# Fitting a nanobody to a TonB C-terminal domain-containing protein

The target, a TonB C-terminal domain-containing protein from Bacteroidota: MKNITKTILMSLILFLSISANAQKTPYYNTQEQAIEAAYIAFDNEMNSGELKEWATSKGIKGSYTFDITIGGKKGEVYTVSTIERSEDGEIGHQNSLKNYVKLMRMPFKLPKDRSYKFRYEFKF

The starting binder, a 120-residue nanobody: QVQLQESGGGLVQAGGSLRLSCAASGRTSGIATMAWFRQTPGKEREFVAAIALLTGVTLYADSVKGRLTISRGNAKNTVSLQMNVLKPDDTAVYYCAARDPDSGGDYDYWGQGTQVTVSS

Residues are numbered sequentially along each chain, not by an antibody scheme. However plausible they seem, the structures and binding effects here are all computed, not measured.

The site combines an acidic helical face with a neighbouring strand. The binder's CDR2 loop gathers around target Glu36, which hydrogen-bonds to the backbone of binder residues 53 to 55. In CDR3, binder Arg99 lies against target Tyr39 and forms a salt bridge with target Asp43, while binder Asp106 pairs with target Lys123 on the strand.

Each step modifies the current lead, the best design so far, beginning with the starting binder.

## CDR3 and the flanks of CDR2

Problem 1. State whether changing binder Asp100 to Leu is favourable or unfavourable for binding.

Solution. Favourable, by prediction, and this variant becomes the current lead. Both residues only graze target Tyr39, so the contacts do not explain the gain. Removing a negative charge from CDR3 may help near an acidic surface.

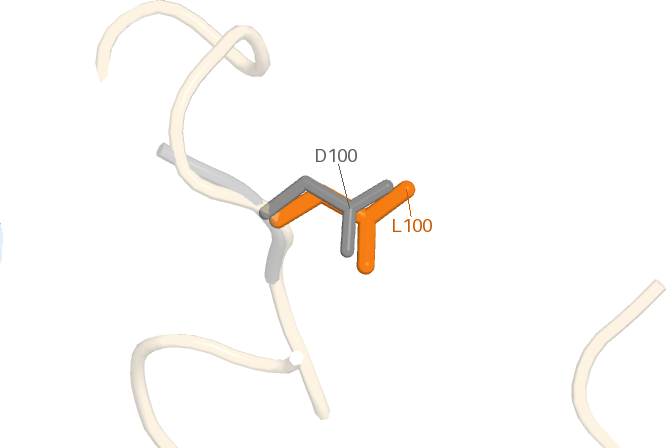
Binder Asp100 to Leu, with the old side chain gray and the new one orange; target residues, blue in other close-ups, are too distant to be drawn. Throughout, dashed lines are the polar contacts of just the one model drawn; the discussion ignores those that don't recur across predictions.

Problem 2. Tighter or looser binding after binder Leu53 to Val and Leu59 to Asp?

Solution. Looser, as modelled, so neither is kept. Position 53 retains its backbone hydrogen bond to target Glu36. Leu59 rests against target Asp43 and Asn44, whereas Asp59 touches and hydrogen-bonds to Asn44 but loses Asp43. Repulsion between the aspartates is plausible, though either CDR2 substitution could be responsible.

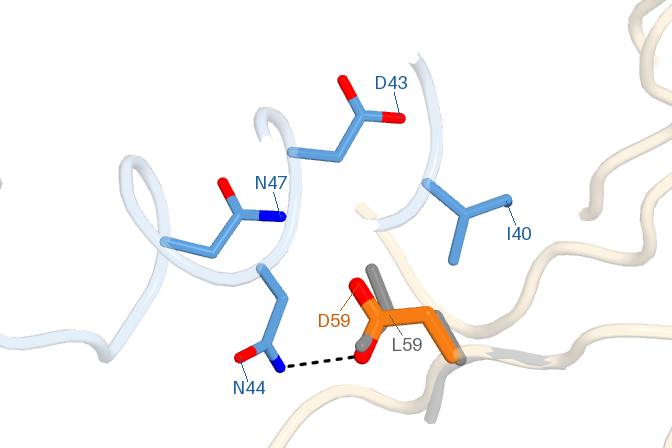
Binder Leu59 to Asp, with target Ile40, Asp43, Asn44 and Asn47.

Problem 3. If binder Asp106 to Pro were the only difference from the current lead, would binding remain the same?

Solution. No, it is predicted to fall sharply, and Asp106 stays. Proline touches target Glu121 and Lys123 but cannot form the salt bridge with Lys123. The binder also shifts, bringing its Thr33 against target Ile40. The ion pair seems to be worth more than relief from the like charge of Glu121.

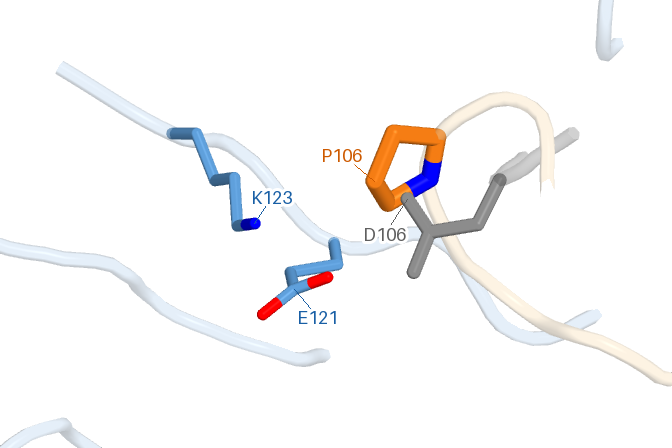
Binder Asp106 to Pro, with target Glu121 and Lys123.

Problem 4. What is the expected binding outcome of binder Leu59 to Phe?

Solution. Greatly diminished binding is expected, so Leu59 stays. Leucine fits against target Asp43 and Asn44, but the variant cannot be placed reliably on the target. A broad, rigid ring may be too much for this space.

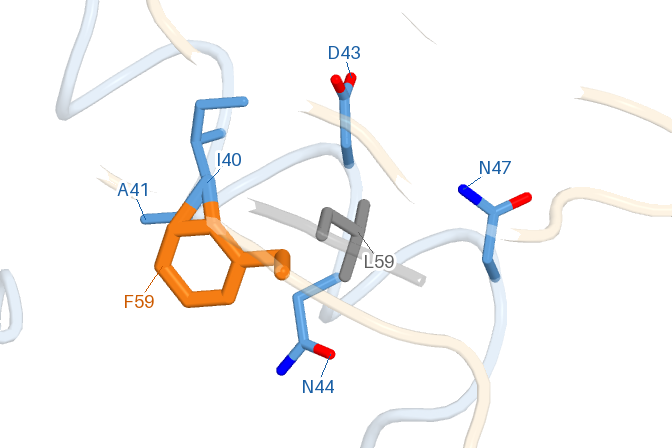
Binder Leu59 to Phe, with target Ile40, Asp43, Asn44 and Asn47.

## The loops around target Glu36, Tyr39 and Ile40

Problem 5. Is the binder carrying Leu54 to Lys and Ser103 to Trp a weaker or stronger partner for the target?

Solution. Much weaker, the prediction suggests, and both are dropped. Leu54 lies against target Glu32 and Glu36, while Ser103 in CDR3 only brushes target Tyr39. Lysine might seem suited to those glutamates, yet no dependable binding arrangement emerges. Its effect cannot be separated from that of the bulky tryptophan.

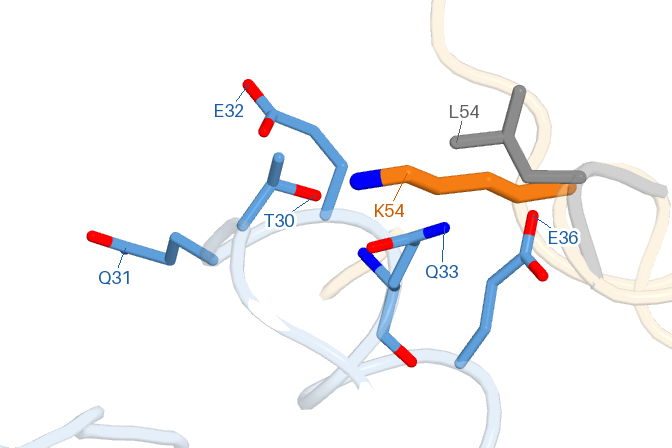
Binder Leu54 to Lys, laid onto the earlier design's pose, with target Glu32, Gln33 and Glu36.

Problem 6. Is binder Thr55 to Lys an upgrade over the current lead for binding?

Solution. No, it is a large predicted downgrade and is set aside. Thr55 nestles against target Tyr28 and Gln33 and hydrogen-bonds to target Glu36 through both backbone and side chain. The variant's placement is uncertain, perhaps because a long, charged side chain cannot fit this compact niche.

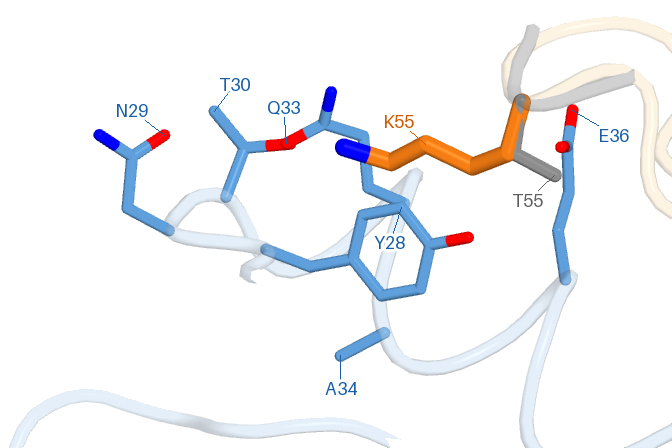
Binder Thr55 to Lys, laid onto the earlier design's pose, with target Tyr28, Gln33 and Glu36.

Problem 7. State whether changing binder Gly104 to Val is favourable or unfavourable for binding.

Solution. Strongly unfavourable, as computed, so glycine stays. This CDR3 residue uses its backbone to hydrogen-bond with target Tyr39 and with the backbone of target Glu121. Valine yields no convincing complex. The loop may need the close approach or unusual backbone angles that glycine permits.

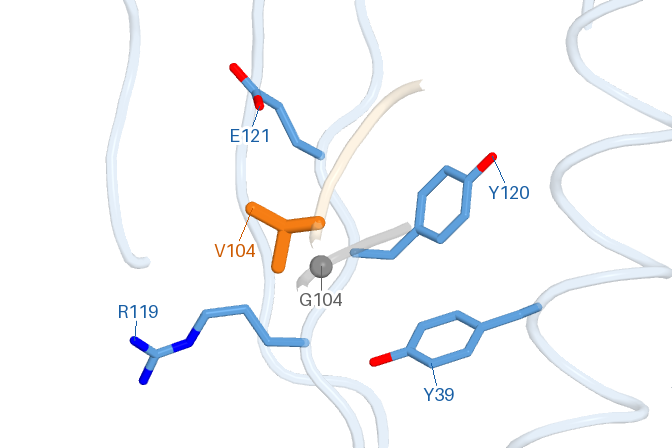
Binder Gly104 to Val, with target Tyr39, Arg119, Tyr120 and Glu121.

Problem 8. Tighter or looser binding after binder Thr58 to Trp?

Solution. Far looser, by prediction, and Thr58 is retained. Threonine hardly reaches target Ile40, and the variant has no reliable placement, so contacts explain little. The large ring might disturb the shape of CDR2 itself.

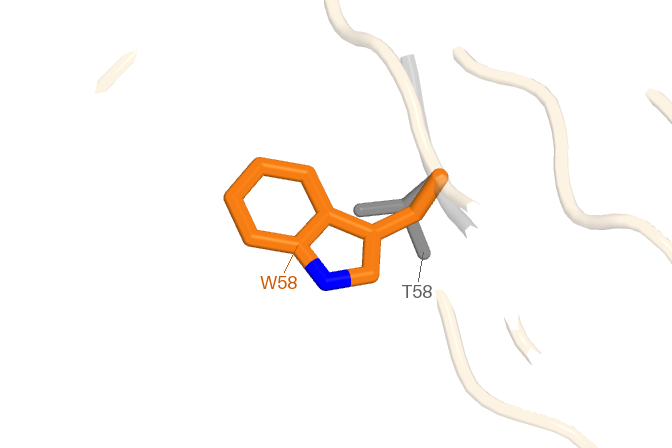
Binder Thr58 to Trp, laid onto the earlier design's pose, with no target residue close enough to draw.

Problem 9. If binder Leu54 to Ile were the only difference from the current lead, would binding remain the same?

Solution. No, it is predicted to increase, and Ile54 joins Leu100 in the current lead. Both isomers lie against target Glu32 and Glu36 and make the backbone hydrogen bond to Glu36, so the contacts reveal no cause. Branching nearer the backbone may steady the loop while preserving side-chain volume.

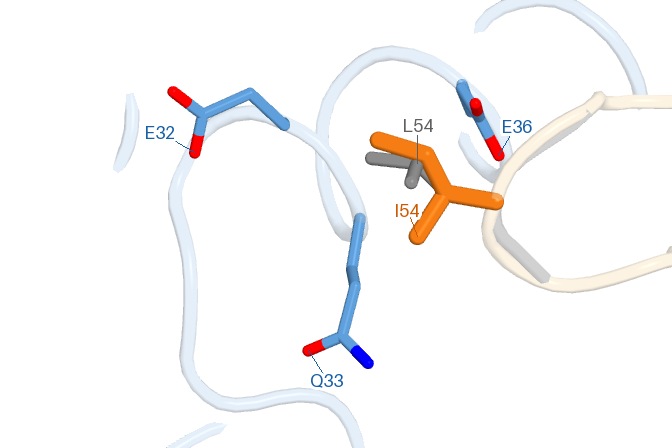
Binder Leu54 to Ile, with target Glu32, Gln33 and Glu36.

Problem 10. What is the expected binding outcome of binder Thr33 to Met?

Solution. Binding is expected to diminish greatly, so Thr33 stays. This CDR1 threonine only skims target Ile40, and methionine leaves the complex poorly defined. A light contact need not mean there is room for a longer side chain.

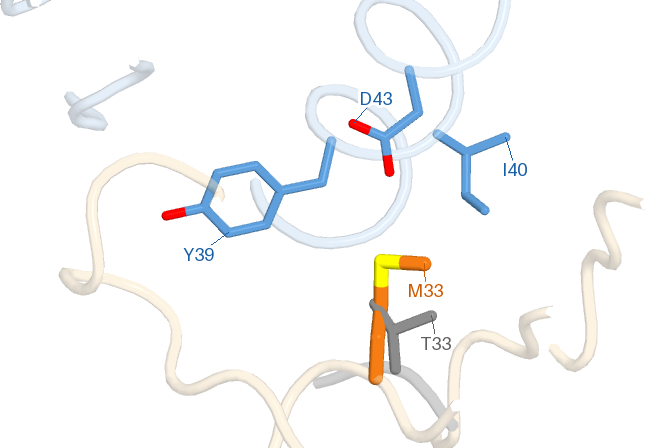
Binder Thr33 to Met, with target Tyr39, Ile40 and Asp43.

## The CDR2 tip and the target strand

Problem 11. Is the binder carrying Thr55 to Val and Gly105 to Pro a weaker or stronger partner for the target?

Solution. Stronger, it appears from the prediction, and both enter the current lead. Valine, similar to threonine in shape, still meets target Tyr28 and Gln33. It keeps the backbone hydrogen bond to target Glu36 but gives up the side-chain one. Where Gly105 scarcely reaches the target, Pro105 lies along target Arg119, Tyr120 and Glu121.

Elsewhere, binder Thr33 settles against target Ile40, and binder framework residue Phe47 against target Asn47. Binder Pro101 trades its backbone hydrogen bond to target Tyr39 for packing, and binder Gly104 loses its hydrogen bonds to target Tyr39 and Glu121. Broader packing seems to outweigh the lost bonds, but neither substitution can be credited alone.

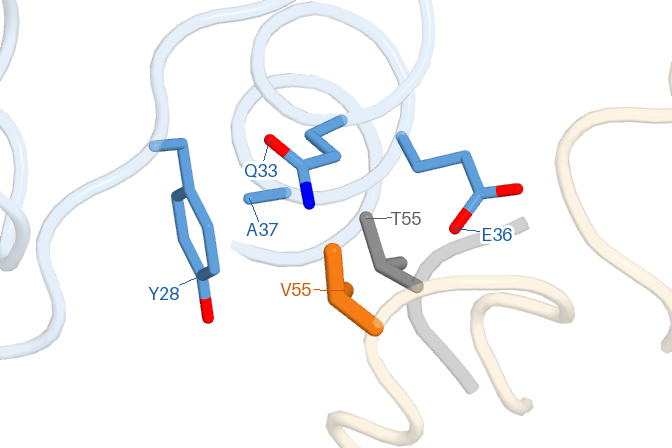
Binder Thr55 to Val, with target Tyr28, Gln33, Glu36 and Ala37.

Problem 12. Is binder Ile54 to Val with Asp106 to Glu an upgrade over the current lead for binding?

Solution. No, it is modelled as a steep downgrade, and neither is kept. Val54 retains the contacts with target Glu32 and Glu36. Glu106 preserves the salt bridge to target Lys123 but now presses against target Glu121, which may increase repulsion. This step alone cannot divide the loss between them.

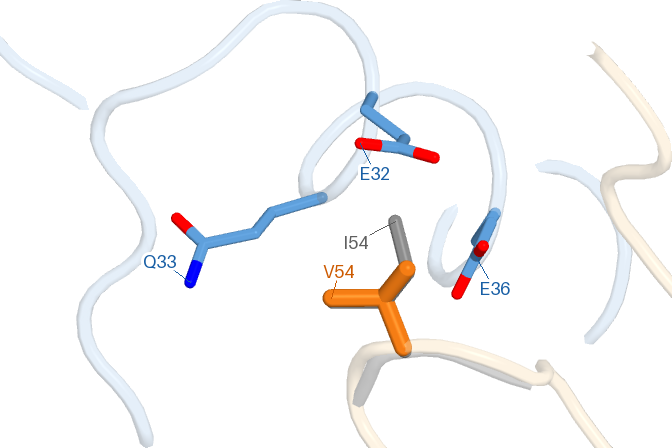
Binder Ile54 to Val, with target Glu32, Gln33 and Glu36.

Problem 13. State whether binder Ile54 to Val alone is favourable or unfavourable for binding.

Solution. Unfavourable, by prediction, so Ile54 stays. Valine meets the same target residues, Glu32 and Glu36, but with one carbon fewer it may cover them less fully. The loss is smaller than in step 12, suggesting that Glu106 carries a cost of its own there.

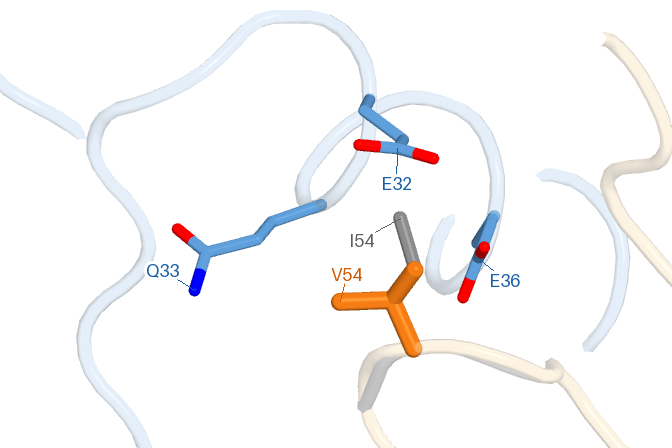
Binder Ile54 to Val, beside target Glu32, Gln33 and Glu36.

Problem 14. Tighter or looser binding after binder Ile54 to Met?

Solution. Much looser, as computed, and the current lead stands. Isoleucine's fit against target Glu32 and Glu36 gives way to an uncertain placement. Methionine is hydrophobic but unbranched and flexible, so this position seems to select for shape as well as size.

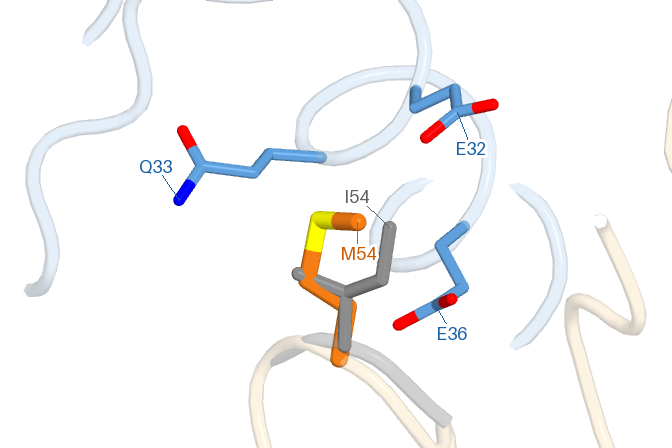
Binder Ile54 to Met, with target Glu32, Gln33 and Glu36.

Problem 15. If binder Val55 to Trp were the only difference from the current lead, would binding remain the same?

Solution. No, it is predicted to drop steeply, so Val55 stays. Valine tucks against target Tyr28 and Gln33, whereas tryptophan gives no trustworthy complex. Together with the lysine result, this suggests room for only a small side chain.

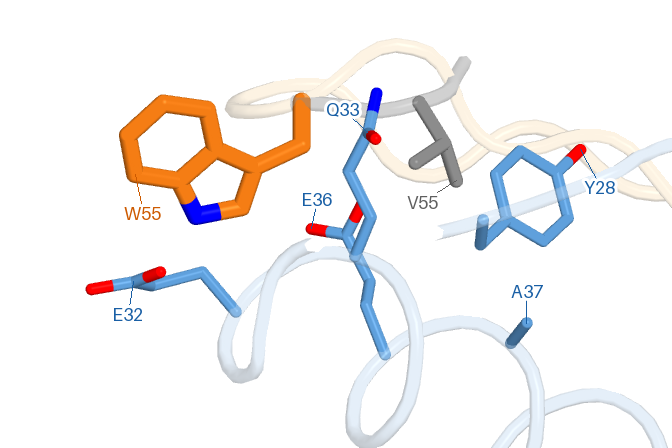
Binder Val55 to Trp, with target Tyr28, Gln33, Glu36 and Ala37.

## CDR3 beside target Tyr39

Problem 16. What is the expected binding outcome of binder Thr58 to Ser with Arg99 to Trp?

Solution. Severely diminished binding is expected, and both are dropped. Thr58 only grazes target Ile40, while Arg99 lies against target Tyr39 and pairs with target Asp43. The variant cannot be positioned with confidence. Losing the salt bridge is a plausible cause, although neither substitution is tested alone.

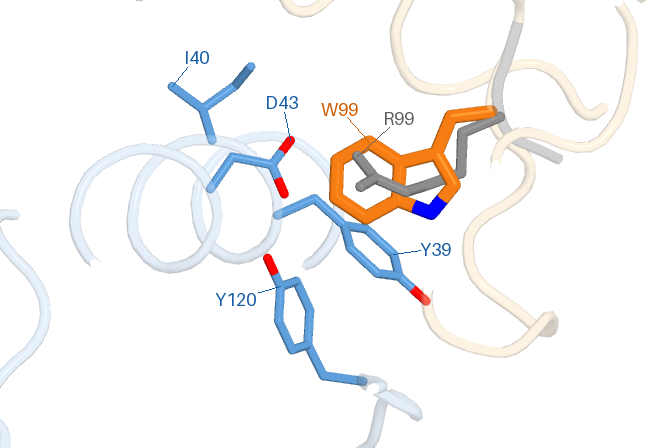
Binder Arg99 to Trp, laid onto the earlier design's pose, with target Tyr39, Ile40, Asp43 and Tyr120.

Problem 17. Is the binder carrying Pro101 to Ala a weaker or stronger partner for the target?

Solution. Far weaker, as modelled, so proline stays. Alanine replaces proline's packing against target Tyr39 with a backbone hydrogen bond. Binder Thr33 also loses its hold on target Ile40, as does binder Phe47 on target Asn47. The proline ring may maintain a loop shape that supports these other contacts.

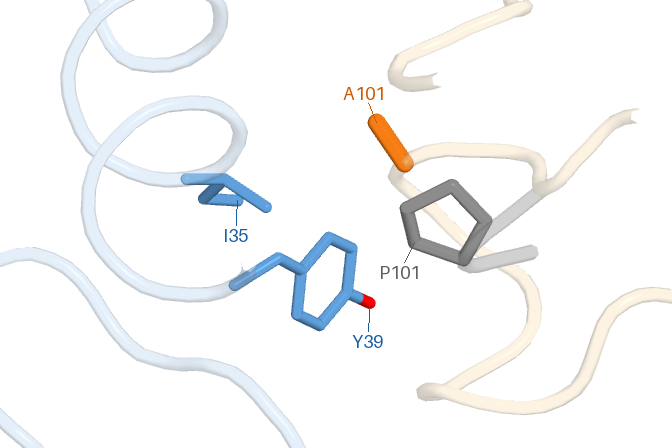
Binder Pro101 to Ala, with target Ile35 and Tyr39.

Problem 18. Is binder Pro101 to Asn an upgrade over the current lead for binding?

Solution. No, it is a large predicted downgrade and is not kept. Unlike proline, asparagine only brushes target Tyr39, along with target Glu32 and Ile35. Binder Ala32 and Val55 gain packing against target Tyr39 and Glu36 respectively, and binder Gly104 regains its hydrogen bond to Tyr39. However, binder Thr33, Phe47 and Pro105 lose their packing against target Ile40, Asn47 and Arg119 respectively. Again, proline appears to organise the wider interface.

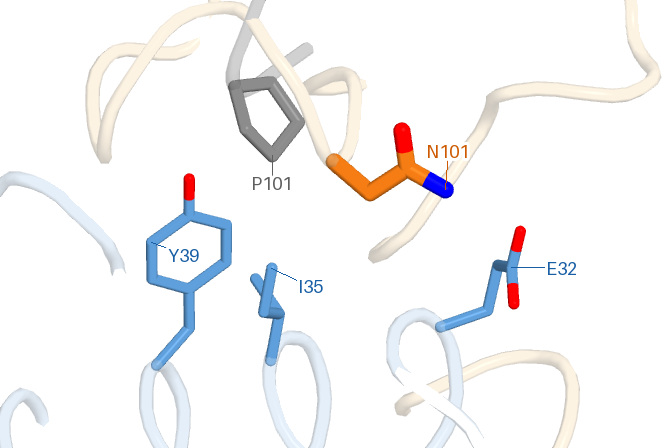
Binder Pro101 to Asn, with target Glu32, Ile35 and Tyr39.

## The whole interface

The best design comes from step 11 and carries Leu54 to Ile, Thr55 to Val, Asp100 to Leu and Gly105 to Pro. It is predicted to bind far better than the starting nanobody, with a confidently modelled interface.

Its sequence: QVQLQESGGGLVQAGGSLRLSCAASGRTSGIATMAWFRQTPGKEREFVAAIALIVGVTLYADSVKGRLTISRGNAKNTVSLQMNVLKPDDTAVYYCAARLPDSGPDYDYWGQGTQVTVSS

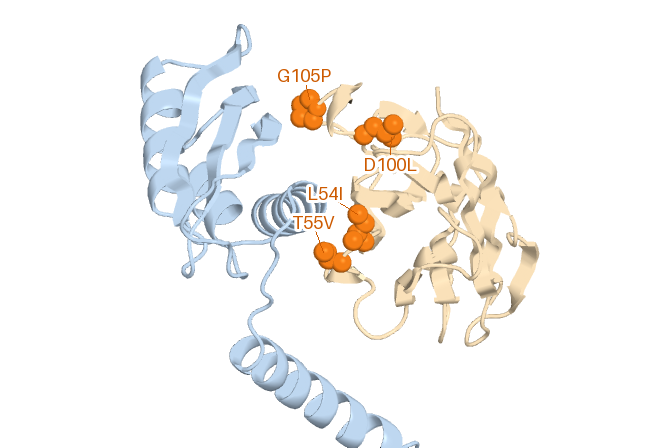
The final complex, with the target pale blue, the binder pale orange and the side chains that differ from the start as orange spheres.

On the target's helical face, the predictions favour a CDR2 backbone that hydrogen-bonds to target Glu36, supported by closely fitted aliphatic side chains. Binder position 54 does best with isoleucine, position 55 with a compact residue such as valine beside target Tyr28 and Gln33, and position 59 with leucine against target Asp43 and Asn44.

In the binder's CDR3, they favour keeping Arg99 and Asp106 opposite target Asp43 and Lys123, leucine over aspartate at 100, proline at 101 against target Tyr39, and glycine at 104. Binder Pro105 covers the target strand, though its predicted benefit is seen only together with Val55.

They argue against bulkier side chains at binder positions 33, 55, 58, 59 and 104, against replacing Pro101, and against removing either salt bridge or pushing an acidic group toward target Asp43 or Glu121. Overall, the predictions favour snug packing and preserved loop shape over extra bulk or additional hydrogen bonds.